Biochemist: The target is bacterial lytic murein transglycosylase B.

Target sequence: MKPFFITCLLLSNFIFADYSQHQEAQEVIELLVSEHDFDKSYVEAILRSANKQEKILQSMSQPAEFTWTWERYRKLFLEDKRIANGKKFIQDNSELFDRVENEFGVPREIITSILGVETRYGKIQGNYRVLDSLVTLGFDFPRRSKFFKSELIQFFLLTRENNLDINSVEGSYAGAMGYGQFISSSYRNFAVDYDGDGYADLFNSVPDAVASIANYLKIHGWKRGGAIVTKVELNKVSKTFKHQANLNKYIPLKFTEGLNKEYIVQEGDSLLSIAIENDLNVKNLMSLNKIKNKNLIQVGQTIIINVPNDSYFMGDDNFIAITKYNRSHFYAKAVYDLSLEFKN

Starting binder: GIDEDELEELASELIEAIDDLLDNGDPETIEKGLEAFSAAAEFLSANGDDEDFEDAYERYSSLYNKAKANPTSSRVANMLQEIFKFFIRL

Predicted complex (target, then binder):
């Protein structure tokens, strides 16, 4: 009884190690052959060459339970070198940006901001074999299998269309490629051969990468000269904020940052009591004021406390277009904020 | 709970190491990048359950071993970017 089961498992294990024989691969092979004129032996050879990357599956898992605040998230992306390098990228490519802005209506600062966030202006494009990522996620990750199987089909089409060696293409954990981190379907649908060499090259061609991001935003609703966000004064419109956003089809947005306020130490205060009353961490309060001994504060001393300050915005069509690139509102707001830094 | 100040400090160290690697690829900068990776991986392992602890460092061992075998600024920067993306879920 057990020897027969072990024999079946050994055959299954060998098929599991060979993706061309994997159960989930069969519909992908059939679609590529019957719908897209691929040679069956070619598709099978490519899938046989793919390596399961079980650590990709584990990296799709949730980390320890924590959530980034907007202030901490923003600080990670609005850092001095990313800002300086973005300004240089714009300066070095100003003639290209003149043409792209004229053709697509997307500001150079927005395009550059996306490039900075995604790949440090092309310098960090990812080192995972895209074939391995898509095969692993398409065949061995049930929650997203339908999506990644579709992207794998697109990847076969993409590499044939662009004369790319499918075994050599590298990208992110999830198969995002090039300067702008386009997935296969986005690459096929929105990439632009802007330098006119016959192919949209998002890995090595700055013109193609810049124009492709601009085209992506334009197709996803970017309006020339349009607003991205409009700041709202909550005191004037608090009753109608959500109502006005809904009527005009804006996204209602709220972002919280710390606001430094002066506090004058009162009789009976300690740093601990001040921290408790203001819902602050006493270590942070000491650090903010460069206080090494929590017991050495004096009545009348001015200290700085950092309290939450909410800012409200309406996200316009152009904010929505950025959210098509990445649905995170933190991402889209960080792209916008970083773009402002490029304007001096 | 999670030490949010340590989390932010580690994420900032990953960014700084990436920035330094993009400026130059000398052996000291590369070693600092590998140290930043190790600190981030240890934090993830310590803040998961026991199964996640054993798996967190191995999640990136392929990239880590590849970077150590032929350490270029590009390989180390890409490795750091991947663990950073896991940190913040871009």
């Amino acid at each position: 009884m057990k020897p027969f089961f072990i024999t079946c498992l050994l055959l299954s294990n060998f098929i599991f190690a060979d993706y061309s024989q994997h159960q989930e691969a069969q519909e992908v092979i059939e679609l590529l052959v019957s719908e897209h004129d691929f040679d069956k032996s070619y598709v099978e050879a490519i899938l046989r060459s793919a390596n399961k990357q079980e650590k990709i599956l584990q990296s799709m898992s949730q980390p320890a339970e924590f959530t980034w605040t907007w202030e901490r998230y923003r600080k990670l992306f609005l850092e001095d070198k990313r800002i300086a390098n973005g300004k240089k990228f714009i300066q070095d490519n100003s003639e290209l940006f003149d043409r792209v802005e004229n053709e697509f209506g997307v500001p150079r600062e927005i395009i550059t901001s996306i490039l900075g966030v995604e790949t440090r202006y092309g310098k960090i494009q990812g080192n995972y074999r895209v074939l391995d990522s898509l095969v692993t996620l398409g065949f061995d990750f049930p929650r997203r299998s339908k999506f990644f199987k579709s992207e794998l089909i697109q990847f076969f089409l993409l590499t044939r269309e662009n004369n790319l060696d499918i075994n050599s293409v590298e990208g992110s954990y999830a198969g995002a490629m090039g300067y702008g981190q386009f997935i296969s379907s986005s690459y096929r649908n929105f990439a632009v051969d802007y330098d006119g060499d016959g192919y949209a090259d998002l890995f090595n061609s700055v013109p193609d990468a810049v124009a492709s991001i601009a085209n992506y935003l334009k197709i996803h609703g970017w309006k020339r000269g349009g607003a991205i966000v409009t700041k709202v004064e909550l005191n004037k419109v608090s009753k109608t904020f959500k109502h006005q956003a809904n009527l005009n089809k804006y996204i209602p947005l709220k972002f919280t940052e710390g606001l430094n306020k002066e506090y004058i130490v009162q009789e009976g205060d300690s740093l601990l009591s001040i921290a408790i009353e203001n819902d602050l961490n006493v270590k942070n309060l000491m650090s903010l004021n460069k206080i090494k001994n929590k017991n050495l504060i004096q009545v009348g001393q001015t200290i700085i406390i950092n309290v939450p300050n909410d800012s409200y915005f309406m996200g316009d069509d152009n904010f929505i277009a950025i959210t098509k690139y990445n649905r995170s509102h933190f991402y889209a707001k960080a792209v916008y904020d970083l773009s402002l830094e490029f304007k001096n | 709970g999670i030490d949010e100040d340590e989390l932010e400090e580690l994420a900032s160290e990953l960014i700084e190491a990436i920035d330094d690697l993009l400026d130059n690829g000398d052996p000291e900068t590369i070693e600092k990048g590998l140290e930043a990776f190790s600190a981030a991986a240890e934090f993830l392992s310590a803040n998961g359950d026991d199964e996640d602890f054993e798996d967190a460092y191995e999640r990136y061992s392929s990239l880590y071993n590849k970077a150590k075998a032929n350490p270029t600024s590009s390989r180390v920067a890409n490795m750091l970017q991947e663990i950073f993306k896991f940190f913040i879920r871009l």

Structural biologist: All structures and binding outcomes here are predicted by modelling, not measured.

Biochemist: The first trial is E82H, in the binder's helix 4, where the glutamate rests against target Y128. What happens?

Structural biologist: It underperforms the start badly in silico. No reliable bound arrangement emerges, so any reason is inference: histidine may fit poorly beside the tyrosine.

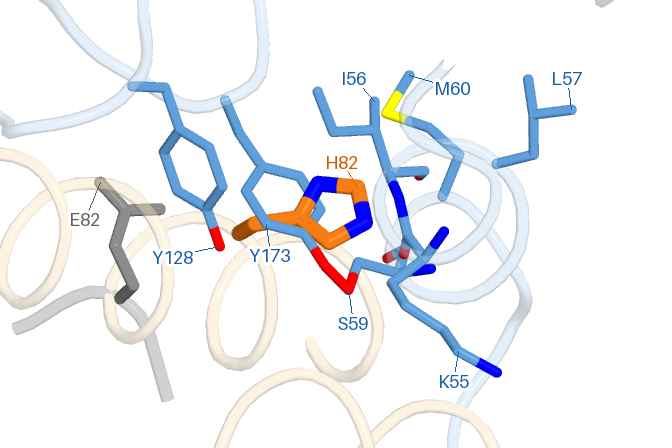
E82H near target Y128, with the old side chain gray, the new one orange and target residues blue. The close-ups each come from a single predicted structure, whose polar contacts are dashed; the text goes by what most predictions agree on, which may be fewer bonds.

Biochemist: And D19P with E82D? Binder D19, in helix 1, touches target K81 and forms a salt bridge with R120, close to the similarly charged E79.

Structural biologist: Predicted binding suffers greatly. Proline could distort the helix and forfeit the bridge, while aspartate may fall short of target Y128.

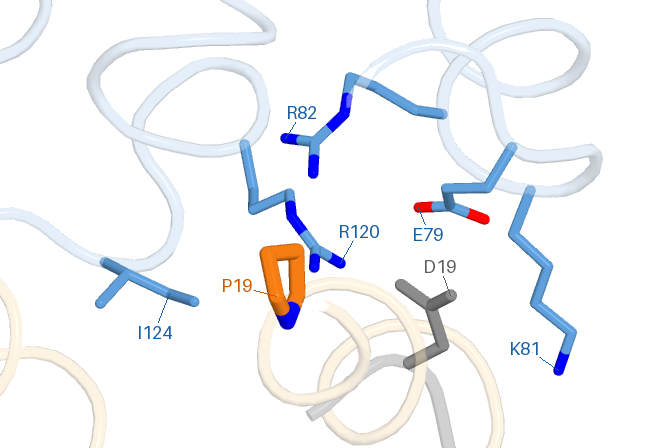
D19P near target E79, K81 and R120.

Biochemist: What about I2R, E8Y, D55L and R59Q? Binder I2 grazes target F66, E8 pairs with R72 and K75, D55 touches Q58, and R59 meets Q58 and S59.

Structural biologist: They fall far behind the start in silico. Losing two salt bridges is a plausible cause, though no swap is isolated.

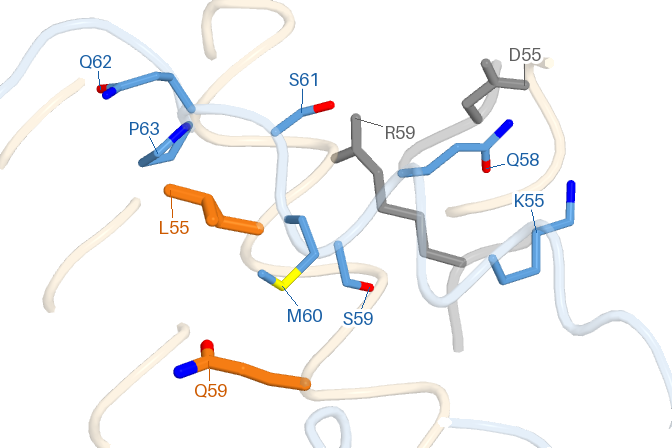
R59Q and D55L near target Q58 and S59.

Biochemist: Next come E4M, D55N, I88V and L90M. Binder E4 makes a backbone hydrogen bond to target R72, D55 touches Q58, I88 lies against W68 and F77, and L90 has no lasting contact.

Structural biologist: This set is predicted to improve binding and becomes the running best. M4 keeps the hydrogen bond and adds packing against target W68 and R72, while M90 reaches F77 and V117. V88 retains both aromatic partners, and N55 loses steady contact. Flexible methionines may cover these hydrophobic patches better, but the credit belongs to the group.

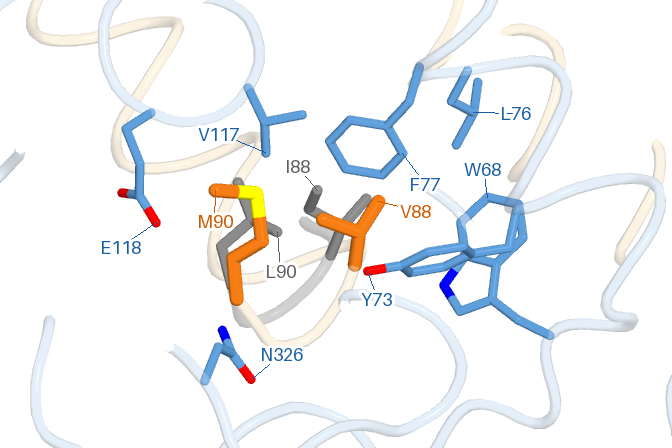
L90M and I88V near target W68, F77 and V117.

Biochemist: How does N78F fare? This helix 4 asparagine nestles against target I124, G126 and N127, hydrogen bonding to the G126 backbone.

Structural biologist: It sharply impairs predicted binding. Phenylalanine's side chain cannot make that bond and may crowd the loop.

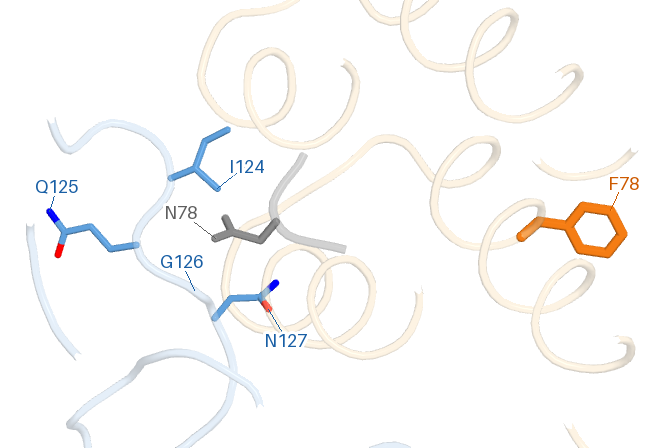
N78F beside target I124, G126 and N127.

Biochemist: And E8N with R59M? Binder E8 bridges to target R72 and K75, while R59, in helix 3, touches Q58.

Structural biologist: The pair heavily underperforms the running best in silico. Both swaps remove a charge, and either loss could matter.

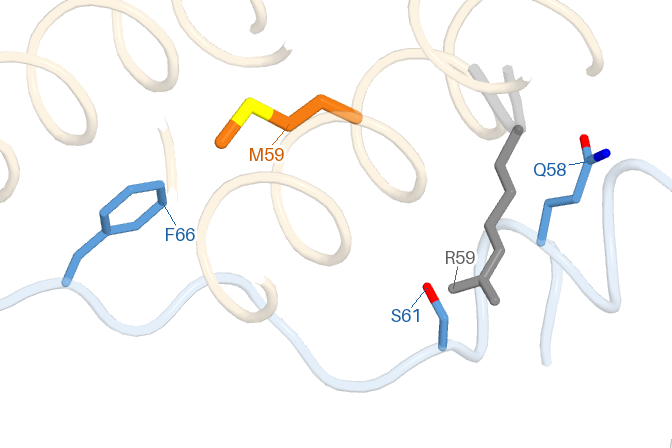
R59M near target Q58 and S61.

Biochemist: What of F43I and L63F? Binder F43, in helix 2, has no persistent target partner, and L63 leans on target K55.

Structural biologist: A large loss of binding is predicted. The contacts explain little; the binder's own packing may be disturbed.

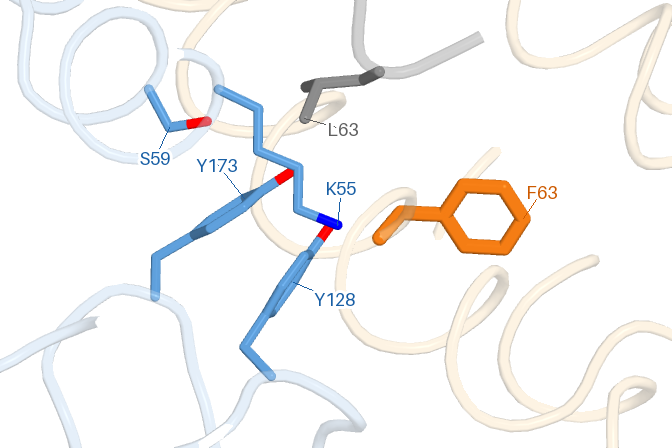
L63F near target K55, S59 and Y128.

Biochemist: Then A77P, where the helix 4 alanine just brushes target I124?

Structural biologist: It does far worse in silico. Proline lacks the backbone NH that helices use, so it may distort this contact-rich helix.

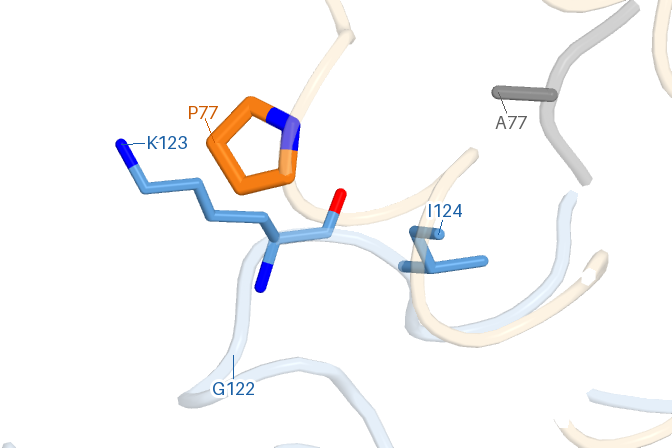
A77P near target K123 and I124.

Biochemist: Consider D23G, R59V, K66L and M90E. Binder D23 pairs with target K81, R59 touches Q58, K66 has no steady partner, and M90 sits against F77 and V117.

Structural biologist: Together they are predicted to impair binding severely. Possible causes include the lost salt bridge and a charge placed against hydrophobic residues.

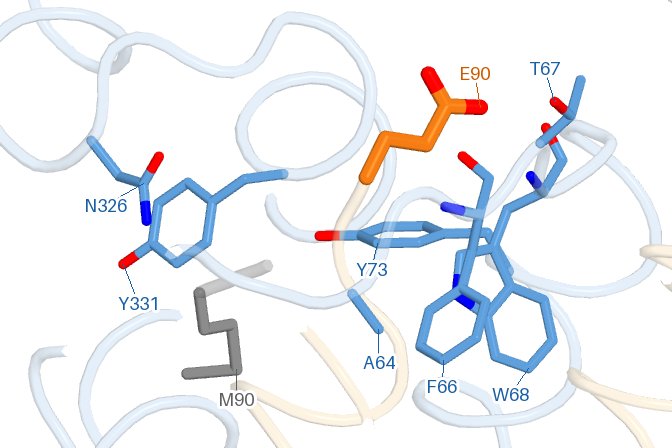
M90E near target Y73, N326 and Y331.

Biochemist: How about D5F, L7M, D52N and Q81L? Binder D5 bridges to target R72, L7 contacts F66 and W68, D52 skims Q62, and Q81 touches I124.

Structural biologist: The running best outperforms this variant by a wide margin in silico. D5F gives up a salt bridge, but the other swaps may contribute.

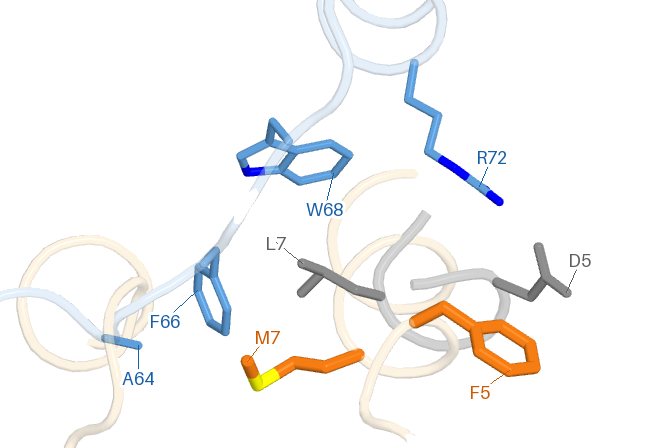
D5F and L7M near target F66, W68 and R72.

Biochemist: And M4E, R59F, N78Q and F86Y? Binder M4 contacts target W68 and R72, R59 touches Q58, N78 bonds to the G126 backbone, and F86 rests on P63.

Structural biologist: Predicted binding drops steeply. Restoring glutamate probably sacrifices the methionine's packing, though four simultaneous swaps obscure the cause.

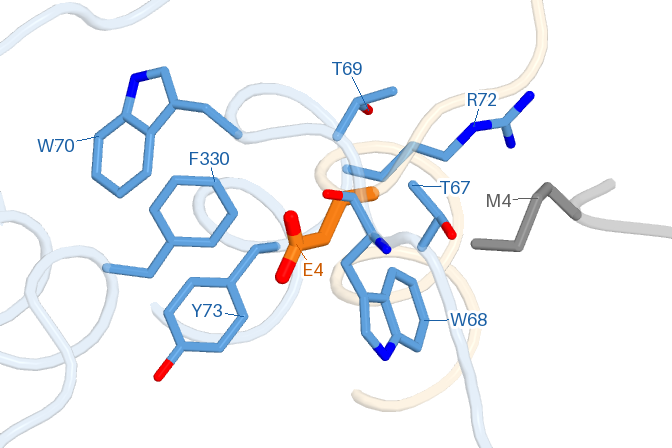
M4E near target W68 and R72.

Biochemist: What does R59A do alone, trimming the arginine that touches target Q58?

Structural biologist: It greatly impairs modelled binding. The position probably needs length, positive charge or both, which could also help explain the earlier losses involving it.

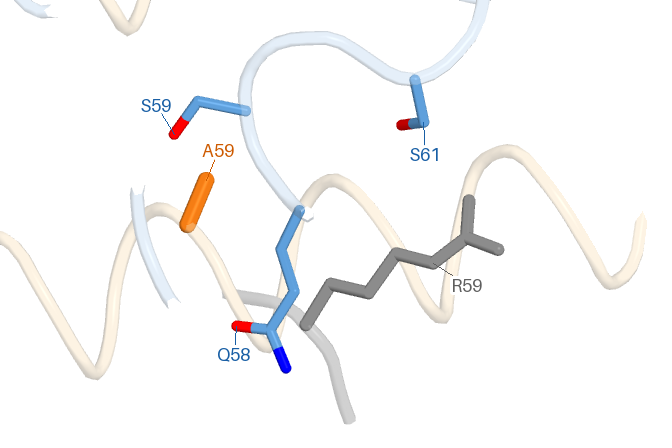
R59A near target Q58 and S59.

Biochemist: Now S12N, D20W, K66R and M90Q. Binder S12 grazes target L76, D20 and K66 lack regular partners, and M90 contacts F77 and V117.

Structural biologist: These underperform markedly in silico. Polar glutamine may suit that hydrophobic patch poorly, as glutamate might, but neither is tested alone.

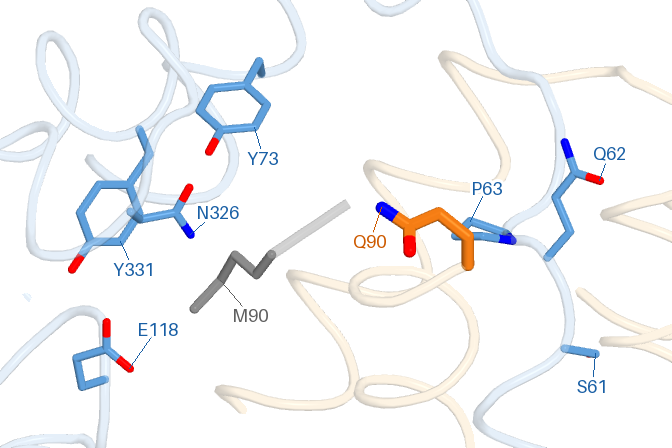
M90Q near target Y73, E118 and Y331.

Biochemist: And N78Q by itself, replacing the asparagine that touches target I124, G126 and N127?

Structural biologist: It is predicted to improve binding greatly and becomes the running best. Q78 keeps those contacts and the hydrogen bond to the G126 backbone. Elsewhere, binder F53 gains packing against target P63 and E65, and binder E82 gains a hydrogen bond to target Y128. The longer amide may let the binder settle better while keeping a bond that phenylalanine cannot make. The earlier loss involving N78Q therefore probably reflects its companion swaps.

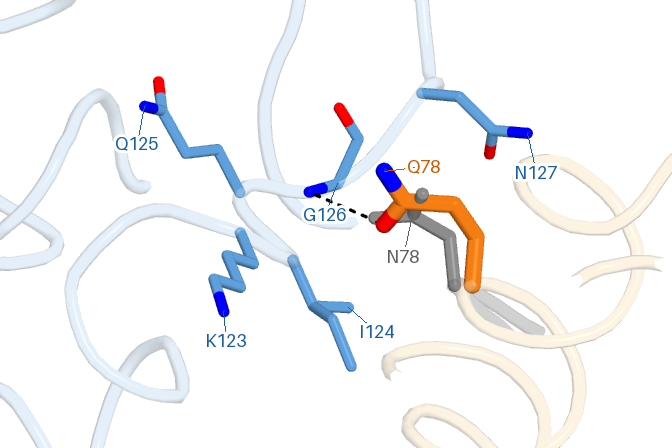
N78Q beside target I124, G126 and N127.

Biochemist: What about F84Y? This helix 4 ring lies against target L76 and F77.

Structural biologist: It trails the running best by far in silico. The added hydroxyl may be crowded, or buried without a hydrogen bond partner.

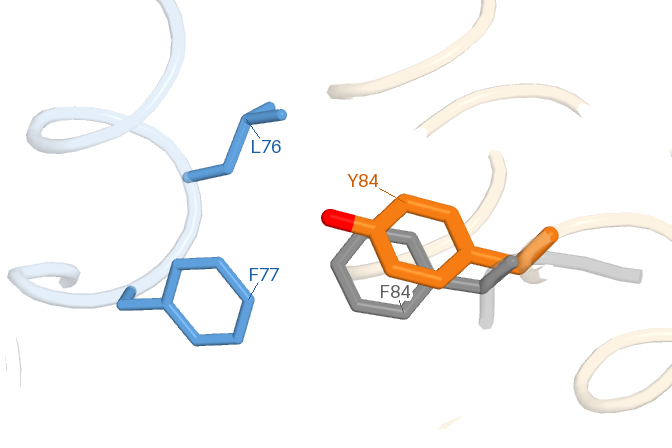
F84Y beside target L76 and F77.

Biochemist: And E58S with R59K? Binder E58 hydrogen bonds to target Q58, while R59 now contacts K55 and S59, hydrogen bonding to the latter.

Structural biologist: The pair outperforms the running best in silico and is kept. Binder S58 only brushes target Q58, while K59 contacts K55 and Q58 and keeps the bond to S59. Binder N55 also gains a hydrogen bond to target S61. Lysine, unlike the other replacements tried there, stays both long and positive, which may matter, although its effect cannot be separated from that of E58S.

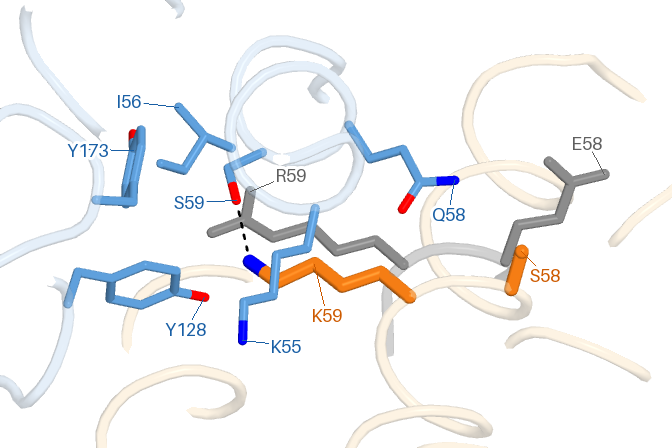
R59K and E58S near target K55, Q58 and S59.

Biochemist: Which design is best overall?

Structural biologist: That one, carrying E4M, D55N, E58S, R59K, N78Q, I88V and L90M. It far outperforms the start in silico, and its interface is modelled with confidence.

Final binder: GIDMDELEELASELIEAIDDLLDNGDPETIEKGLEAFSAAAEFLSANGDDEDFENAYSKYSSLYNKAKANPTSSRVAQMLQEIFKFFVRM

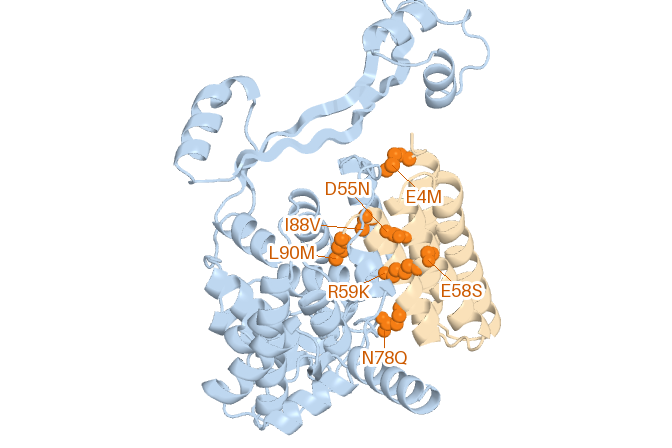
The whole final complex, with the target pale blue, the binder pale orange and side chains that differ from the start as orange spheres.

Biochemist: So what does this target want from a binder?

Structural biologist: The predictions favor hydrophobic coverage of target F66, W68, L76, F77 and V117, supplied by binder M4, L7, A11, I15, F84, F86, F87, V88 and M90. Around that, the binder's acidic residues meet the target's basic ones: D5 and E8 with R72, E8 with K75, D19 with R120, and D23 with K81. These roles rest mostly on modelled contacts and grouped swaps.

Single swaps give firmer evidence, favoring binder glutamine at 78 against the target G126 backbone, glutamate over histidine at 82, and phenylalanine over tyrosine at 84. Binder position 59 appears to need a long, positive side chain. The predictions argue against proline in the contacting helices, an aromatic ring at 78 and alanine at 59, and more tentatively against removing salt bridges or making position 90 polar.